# Substitutions in a minibinder against a Flavobacterium CarboxypepD_reg-like protein

Target, a CarboxypepD_reg-like domain-containing protein (possibly a single domain): MKKILIVLFLSLSLFSFSQKLKFKKGIVTVDGVEFVKYNEEGFFTSYSTLNDVEFITVLSTSYEERNQAYYSTPNPSKFGIKPTITKSVYTVKFPKLDKELTTNMFRKDLITAVYKNKILNEDGSINEENVDTFISKYNNENLKLKIN

Starting binder, 73 residues: DDVYLKVTIQLPVPQGNKIKVVERDFEVDIDDEGEVEVAYNLPQEFEEDAGEVLEKAIDFVVALARKAKEALQ

Backbone model:
């Protein structure tokens, strides 16, 4: 069964506040305020500051994982259940710093983490110390070993 | 106003004479005016092979998001 996540954004008559990322027409906003620009080209995405300085690139790759449903379902082939599932993994690079991490954070999850960890200073420049902290927090060495 | 939906779908992608199950997250945003943006991240090696399956998956998540928006009015 497909998993469904529904996030409700309530009408103008409500005064509830939370951080809301919105990707629209090449711009990411946070609570309606422009944050960064994006350009998606299939398996490759570039993120730039509002001044068009590229600071993050994301390469989508894959790995195979054992499908638990196959091993927990009697006669799984009868239901078309396969023994492996191909999953996404992302190589996130900071090209100006020659640094990278491997993660399974998708799009909104990734950029939310970028925003919350203050990768960009208020003036739009990259904060190298916060990039190092970010990589230390989110890099997944186990996923990196599974690529290829 | 805005509706956001994140759906994990297992796509049965044909590869030669076999079917490979590719799991992907789809993000769907619908704004106040009903304009829809769908994002997924399919690696290049599956993009051409997934054609019709991907198109049907996109139609499905868009339809689901529109129904969710209707129900929340």
């Amino acid at each position: 069964m497909k998993k469904i996540l529904i996030v409700l954004f309530l009408s103008l008559s409500l005064f509830s506040f939370s951080q809301k990322l919105k990707f629209k027409k090449g711009i990411v906003t946070v609570d309606g305020v422009e944050f960064v620009k994006y350009n998606e080209e299939g398996f490759f995405t570039s993120y730039s500051t509002l001044n068009d300085v590229e600071f993050i690139t994301v390469l989508s790759t894959s790995y195979e994982e054992r499908n638990q449903a196959y091993y927990s379902t009697p006669n799984p082939s009868k239901f078309g259940i396969k023994p492996t599932i191909t999953k996404s993994v992302y190589t996130v690079k900071f090209p100006k710093l020659d640094k990278e991490l491997t993660t399974n954070m998708f799009r909104k999850d990734l950029i939310t983490a970028v925003y919350k960890n203050k990768i960009l200073n208020e003036d739009g420049s990259i904060n190298e110390e916060n990039v190092d902290t970010f990589i230390s927090k989110y890099n997944n060495e186990n996923l990196k070993l599974k690529i290829n | 106003d805005d509706v956001y939906l994140k759906v994990t779908i297992q796509l049965p992608v044909p590869q030669g004479n076999k079917i490979k199950v590719v799991e992907r997250d789809f993000e769907v945003d619908i704004d106040d005016e009903g304009e829809v943006e769908v994002a997924y991240n399919l690696p290049q090696e599956f993009e051409e092979d997934a054609g019709e399956v991907l198109e049907k998956a996109i139609d499905f998540v868009v339809a689901l998001a529109r129904k969710a928006k209707e129900a929340l009015q």

The target site includes strand residues Val58 to Ser62, Glu64, Ile85 to Ser88 and Tyr90, loop residues Gly42, Phe43, Phe106 and Arg107, and helical Lys108 and Asp109. All complexes here are modelled, and all outcomes are predictions rather than measurements. Each trial alters the best binder so far, called the parent.

## Trial 1: p.Asp2Glu

Binder Asp2, in the first strand, has no assignable contacts because the starting design lacks a reliable pose. Lengthening it leaves predicted affinity essentially unchanged. The pose remains uncertain, and the parent stays.

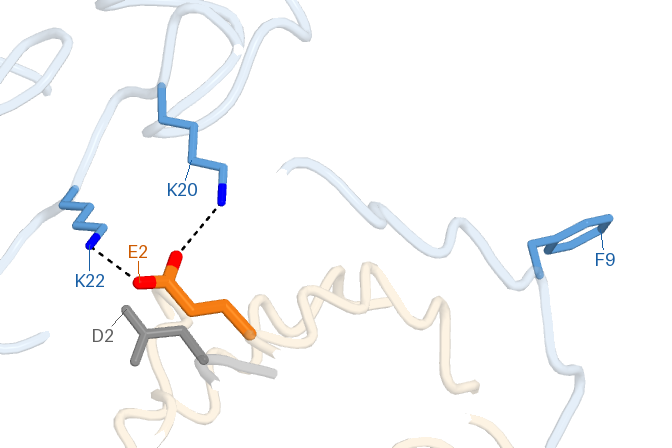
Substitution p.Asp2Glu with target Phe9, Lys20 and Lys22, showing the old side chain in gray, the new in orange and target residues in blue. Here and below, any dashes link polar atoms that lie close in one sampled model; a bond that most other predictions lack is treated as absent in the text.

## Trial 2: p.Arg24Gln

Binder Arg24 lies in the second strand, its contacts likewise unknown. Glutamine is predicted to strengthen binding greatly and is carried forward. Gln24 makes no lasting contact, so the benefit may come from removing a bulky positive residue near a lysine-rich target.

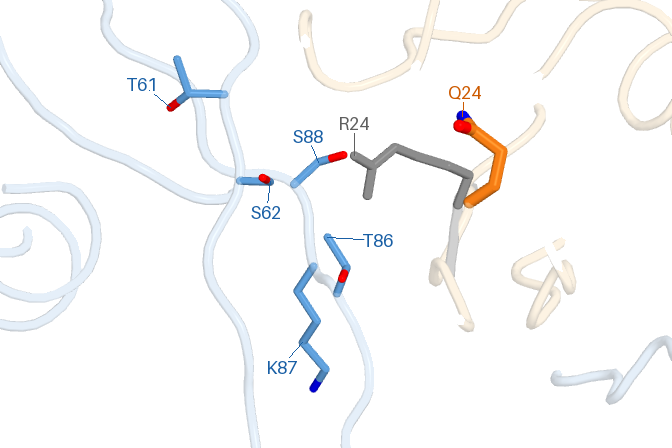
Substitution p.Arg24Gln with target Thr61, Ser62 and Thr86 to Ser88.

## Trial 3: p.Val22Gly and p.Gln44Ile

Binder strand residue Val22 grazes target Ile85 and Thr86, while loop residue Gln44 rests against target Phe43. The pair is predicted to be severely damaging and is dropped. No reliable pose remains. Glycine may loosen the strand, or branched isoleucine may distort the loop.

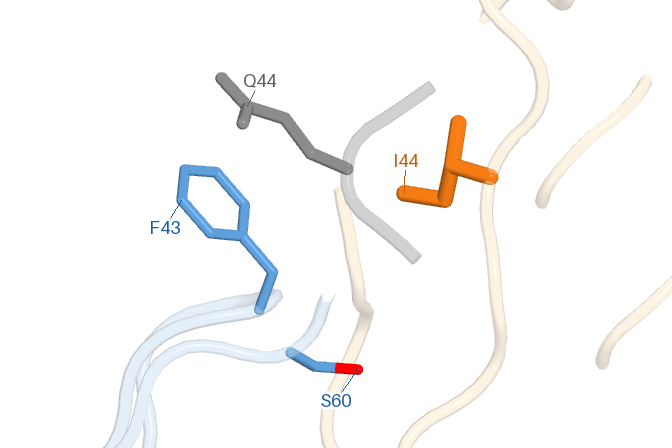
Substitution p.Gln44Ile, overlaid on the parent's pose, with target Phe43 and Ser60.

## Trial 4: p.Glu27Trp and p.Glu52Lys

Binder Glu27, in the second strand, lies against target Phe106 to Lys108, forming a salt bridge with Arg107 and a hydrogen bond to the Lys108 backbone. Helical Glu52 touches target Ile4. The modelled interface deteriorates sharply, so the parent stays. Trp27 meets target Tyr90 and Phe106 and hydrogen-bonds to Asp109, while Lys52 loses contact. Aromatic packing may be a poor exchange for the salt bridge.

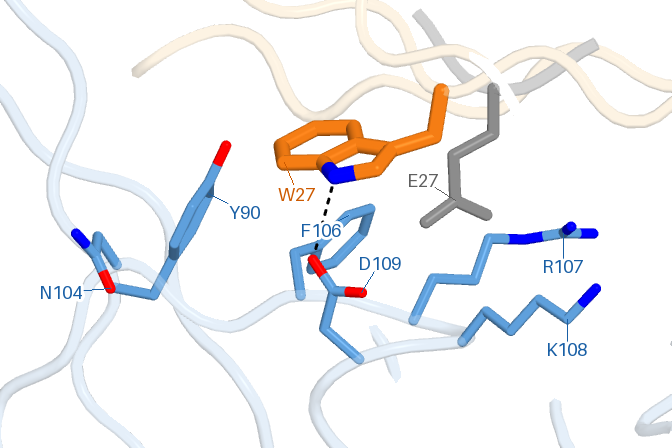
Substitution p.Glu27Trp with target Tyr90 and Phe106 to Asp109.

## Trial 5: p.Tyr4Glu and p.Asn41Gln

Binder Tyr4, in the first strand, contacts target Phe15, Phe17 and Lys108, and loop residue Asn41 contacts target Phe106. Predicted affinity is higher, and this variant becomes the parent. Glu4 forms a salt bridge with target Lys108. Gln41 nestles against target Phe43, Ser60 and Phe106, hydrogen-bonding to Thr45 and the Gly42 and Phe43 backbones, while its own backbone bonds to Ser60. Charge pairing and the longer amide could both contribute.

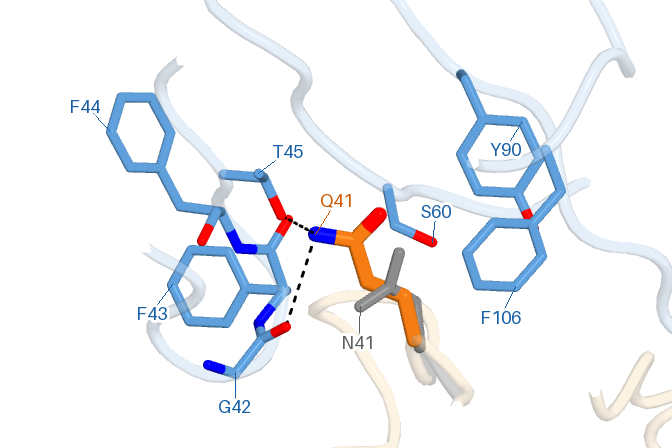
Substitution p.Asn41Gln with target Gly42 to Thr45, Ser60 and Phe106.

## Trial 6: p.Glu23Asp

Binder Glu23 lies against target Ile85 and Lys87 and pairs backbone to backbone with Thr86. Shortening it is predicted to weaken binding drastically, and the substitution is discarded. The pose becomes unreliable. Aspartate keeps the charge, so its shorter reach or poorer fit to a strand is the likelier cause.

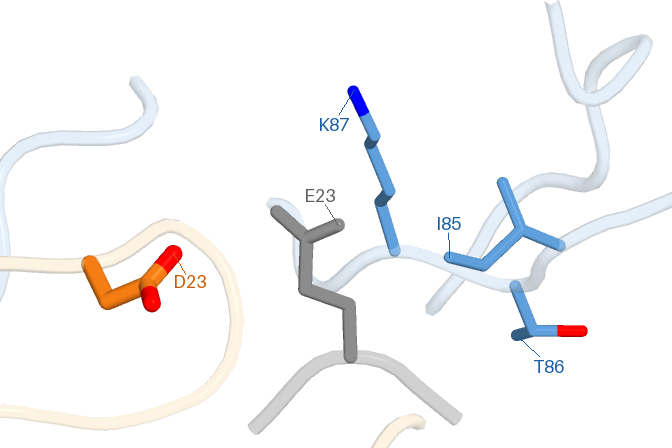
Substitution p.Glu23Asp, overlaid on the parent's pose, with target Ile85 to Lys87.

## Trial 7: p.Glu23Gln and p.Glu47Leu

Binder Glu23, beside target Ile85 to Lys87, changes along with helical Glu47, which touches target Phe43. The pair is predicted to be tolerated, without displacing the parent. Gln23 retains the backbone pairing with target Thr86 and contact with Lys87, and Leu47 meets target Gly42 and Phe43. Length seems to matter more than charge at position 23.

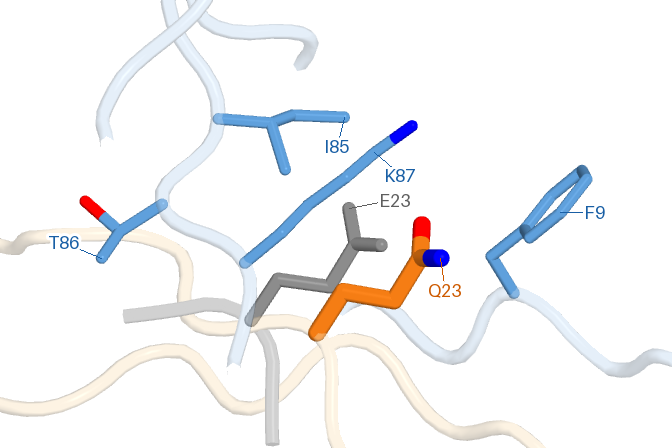
Substitution p.Glu23Gln with target Ile85 to Lys87.

## Trial 8: p.Gln41Asn and p.Pro43Ala

Binder Gln41 hydrogen-bonds to target Gly42, Phe43, Thr45 and Ser60, while nearby Pro43 sits against target Thr61, Ser62 and Ser88. The predicted effect is negative, and neither is kept. Asn41 loses the bonds to target Phe43 and Thr45, and Ala43 no longer reaches Ser88. Shorter side chains or a more flexible loop could explain the decline.

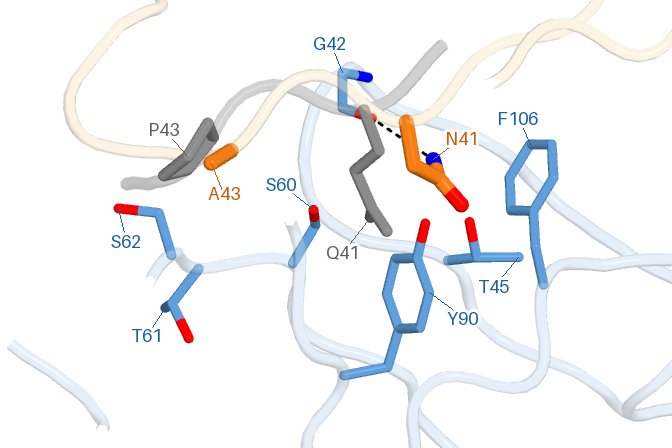
Substitutions p.Gln41Asn and p.Pro43Ala with target Gly42, Thr45, Ser60 to Ser62 and Phe106.

## Trial 9: p.Asp29Ser and p.Tyr40Met

Binder strand residue Asp29 forms a salt bridge with target Lys108, and loop residue Tyr40 brushes target Phe106. Predicted affinity is much lower, so the parent stays. Ser29 loses contact, whereas Met40 still brushes Phe106. The missing charge pair is a plausible cause, though tyrosine might also support the binder's fold.

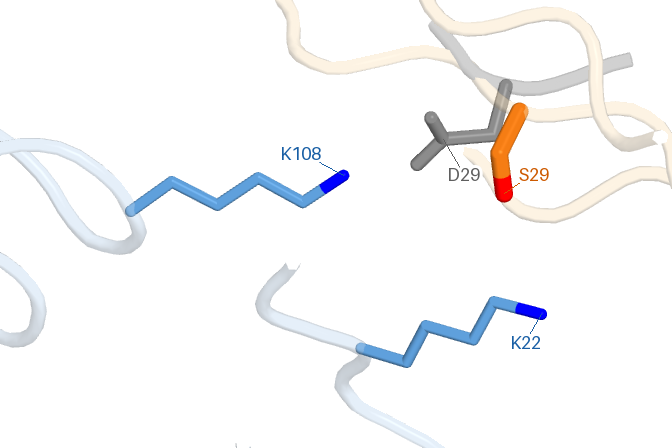
Substitution p.Asp29Ser with target Lys22 and Lys108.

## Trial 10: p.Glu4Asp and p.Glu27Ile

Binder Glu4 and Glu27 form salt bridges with target Lys108 and Arg107, respectively. Replacing both is predicted to be highly damaging, and neither substitution is retained. Asp4 keeps its bridge, but Ile27 touches only target Phe106, the pose shifts, and binder Asp29 loses target Lys108. Suspicion falls mainly on position 27.

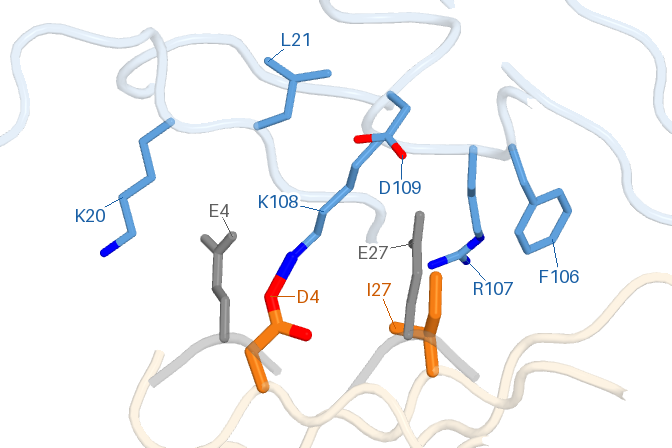
Substitutions p.Glu4Asp and p.Glu27Ile with target Phe106 to Asp109.

## Trial 11: p.Gln24Met and p.Glu27Tyr

Binder Gln24 only skims target Ser88, while Glu27 grips target Arg107 and the Lys108 backbone. The modelled interface deteriorates markedly, leaving the parent in place. Met24 has no lasting contact, and Tyr27 lies against target Phe15, Phe106 and Lys108 without the polar bonds. Again, a ring seems unable to replace the carboxylate, although methionine may contribute.

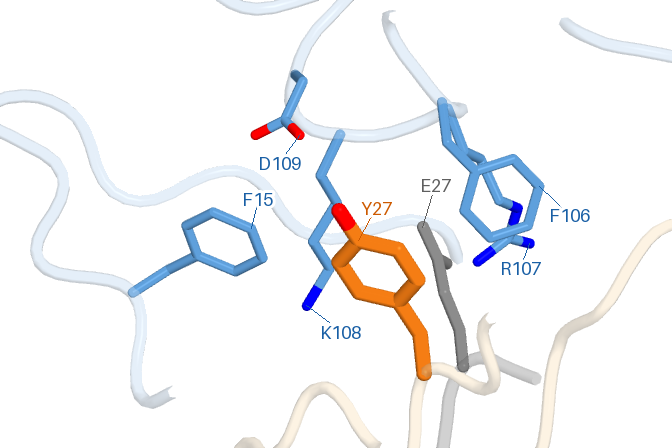
Substitution p.Glu27Tyr with target Phe15 and Phe106 to Asp109.

## Trial 12: p.Asp25Pro and p.Val62Lys

Neither binder Asp25, in the second strand, nor helical Val62 contacts the target consistently. The pair is predicted to be advantageous and is carried forward. Pro25 lightly touches target Ser88, Tyr90 and Phe106, while Lys62 makes no lasting contact. Binder Gln41 trades its hydrogen bond to the target Gly42 backbone for one to Val58. Proline may suit the aromatic surroundings better than a charge, but these contacts do not clearly explain the gain.

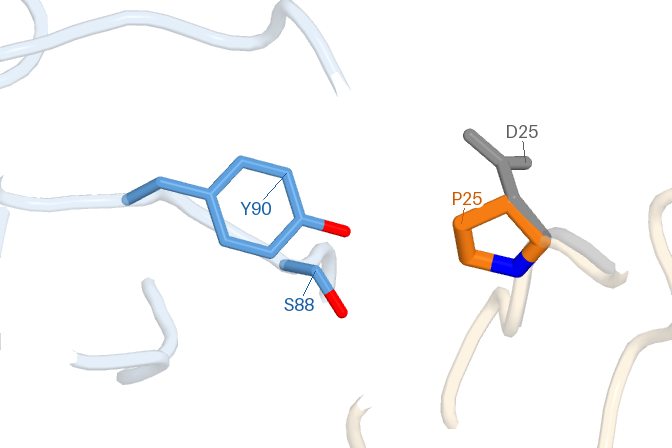
Substitution p.Asp25Pro with target Ser88 and Tyr90.

## Trial 13: p.Lys20Arg and p.Leu72Gln

Binder strand residue Lys20 forms a salt bridge with target Glu64, while helical Leu72 has no stable contact. The predicted effect is neutral, and the parent stays. Arg20 preserves the bridge and adds a hydrogen bond to target Thr86, and Gln72 remains unengaged. Either positive side chain appears adequate at position 20.

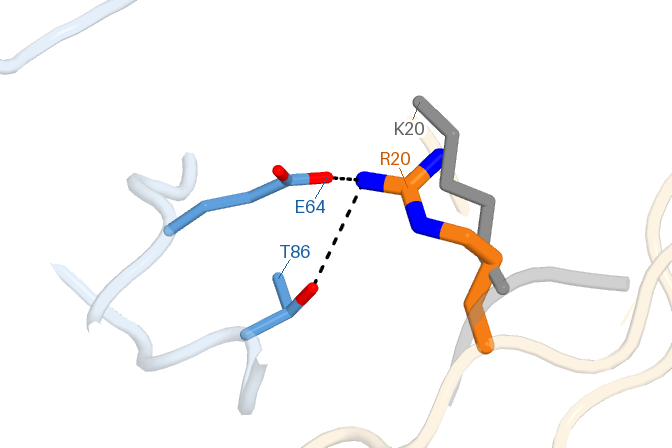
Substitution p.Lys20Arg with target Glu64 and Thr86.

## Trial 14: p.Leu42Tyr and p.Glu47Leu

Binder loop residue Leu42 grazes target Phe43 and Ser60, and Glu47 rests on that same phenylalanine. The pair is predicted to weaken binding and is dropped. Tyr42 makes only glancing contact and Leu47 still meets target Phe43, so the contacts explain little. Leu47 was tolerated in trial 7, which tentatively implicates the bulkier tyrosine.

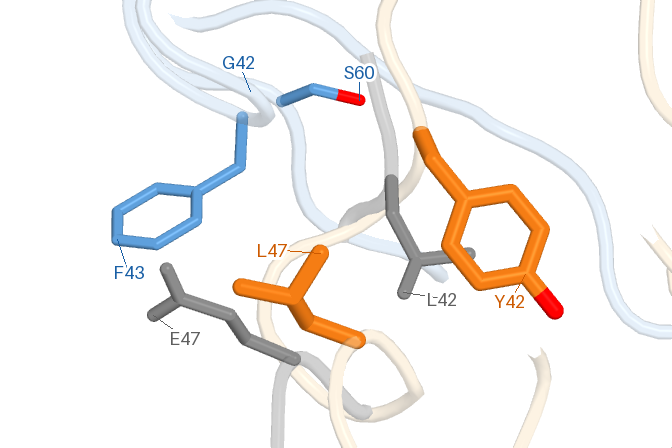
Substitutions p.Leu42Tyr and p.Glu47Leu with target Gly42, Phe43 and Ser60.

## Trial 15: p.Glu27Lys and p.Ala39Leu

Binder Glu27 pairs with target Arg107, which Ala39 in the binder's third strand also touches. Predicted affinity is far lower, and the variant is set aside. It has no reliable pose. Lysine may repel target Arg107 and Lys108, and leucine may crowd the arginine.

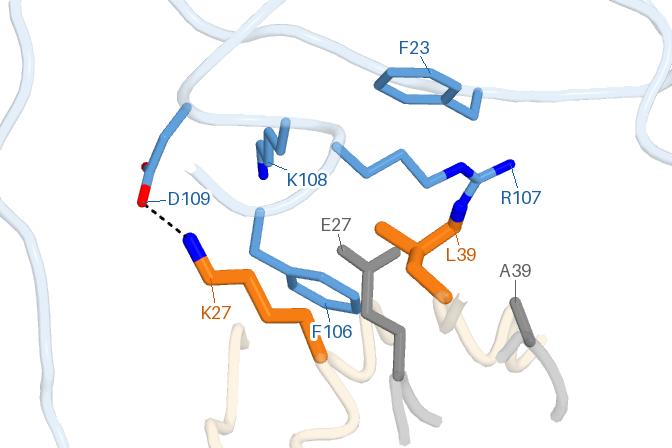
Substitutions p.Glu27Lys and p.Ala39Leu with target Phe23 and Phe106 to Asp109.

## Trial 16: p.Lys18Glu and p.Glu33Lys

Binder strand residue Lys18 and loop residue Glu33 have no lasting target contacts. Reversing both charges is predicted to be tolerated, with no gain over the parent. The new residues also stay clear of the target, which probably explains the indifference.

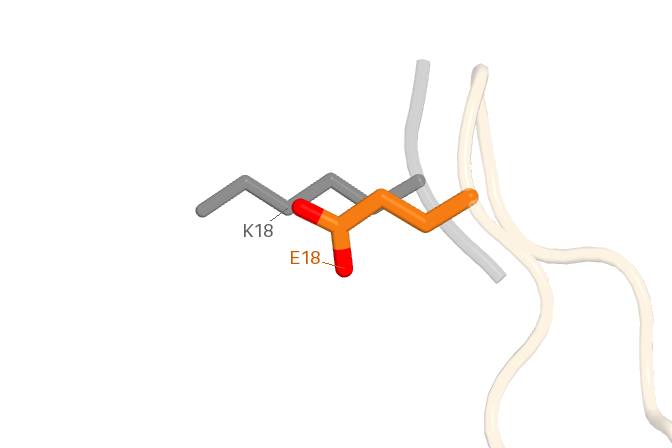
Substitution p.Lys18Glu, with no target residue near enough to draw.

## Trial 17: p.Phe46Leu

Binder loop residue Phe46 lies against target Thr86. Leucine leaves the modelled interface about as good as before, and the parent stays. Leu46 only brushes Thr86, which binder Lys20 now touches, so the ring appears dispensable.

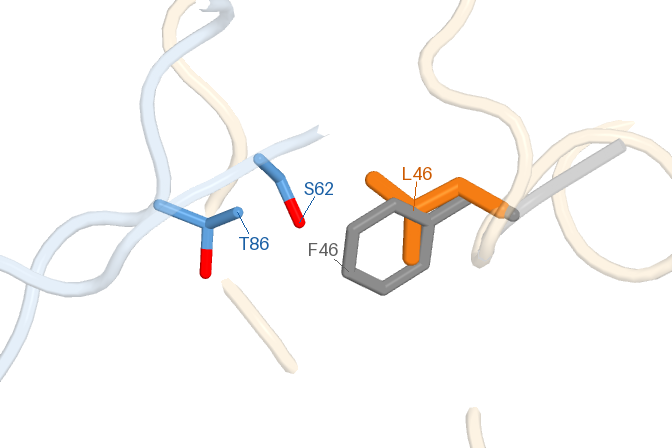
Substitution p.Phe46Leu with target Ser62 and Thr86.

## The best design

The design from trial 12 is the overall best, carrying p.Tyr4Glu, p.Arg24Gln, p.Asp25Pro, p.Asn41Gln and p.Val62Lys. It has a confidently modelled interface and is predicted to bind far better than the start.

Final binder: DDVELKVTIQLPVPQGNKIKVVEQPFEVDIDDEGEVEVAYQLPQEFEEDAGEVLEKAIDFVKALARKAKEALQ

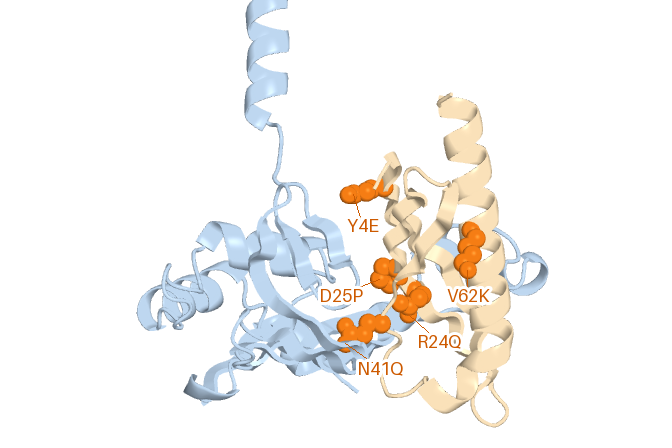
The final complex, with the target pale blue, the binder pale orange and side chains that differ from the start as orange spheres.

## What this target wants

The predictions favor acidic binder residues facing target Arg107 and Lys108: Glu27 for the arginine, beside a small Ala39, and Glu4 and Asp29 for the lysine. Positive residues at binder positions 6 and 20 complement target Asp109 and Glu64.

Binder Val21 and Glu23 pair through their backbones with target Thr86. Position 23 appears to need the length of glutamate or glutamine, and position 24 favors glutamine over arginine. In the binder's loop, Gln41 supplies a long hydrogen-bonding amide between target Phe43, Thr45 and Ser60, while Pro43 to Glu45 follow target Ser60 to Ser62.

The clearest things to avoid are aspartate at binder position 23 and arginine at 24. The predictions also disfavor losing the acid at 27 or 29, shrinking residues 41 and 43, enlarging 42, and combining Gly22 with Ile44, although this evidence comes entirely from paired substitutions.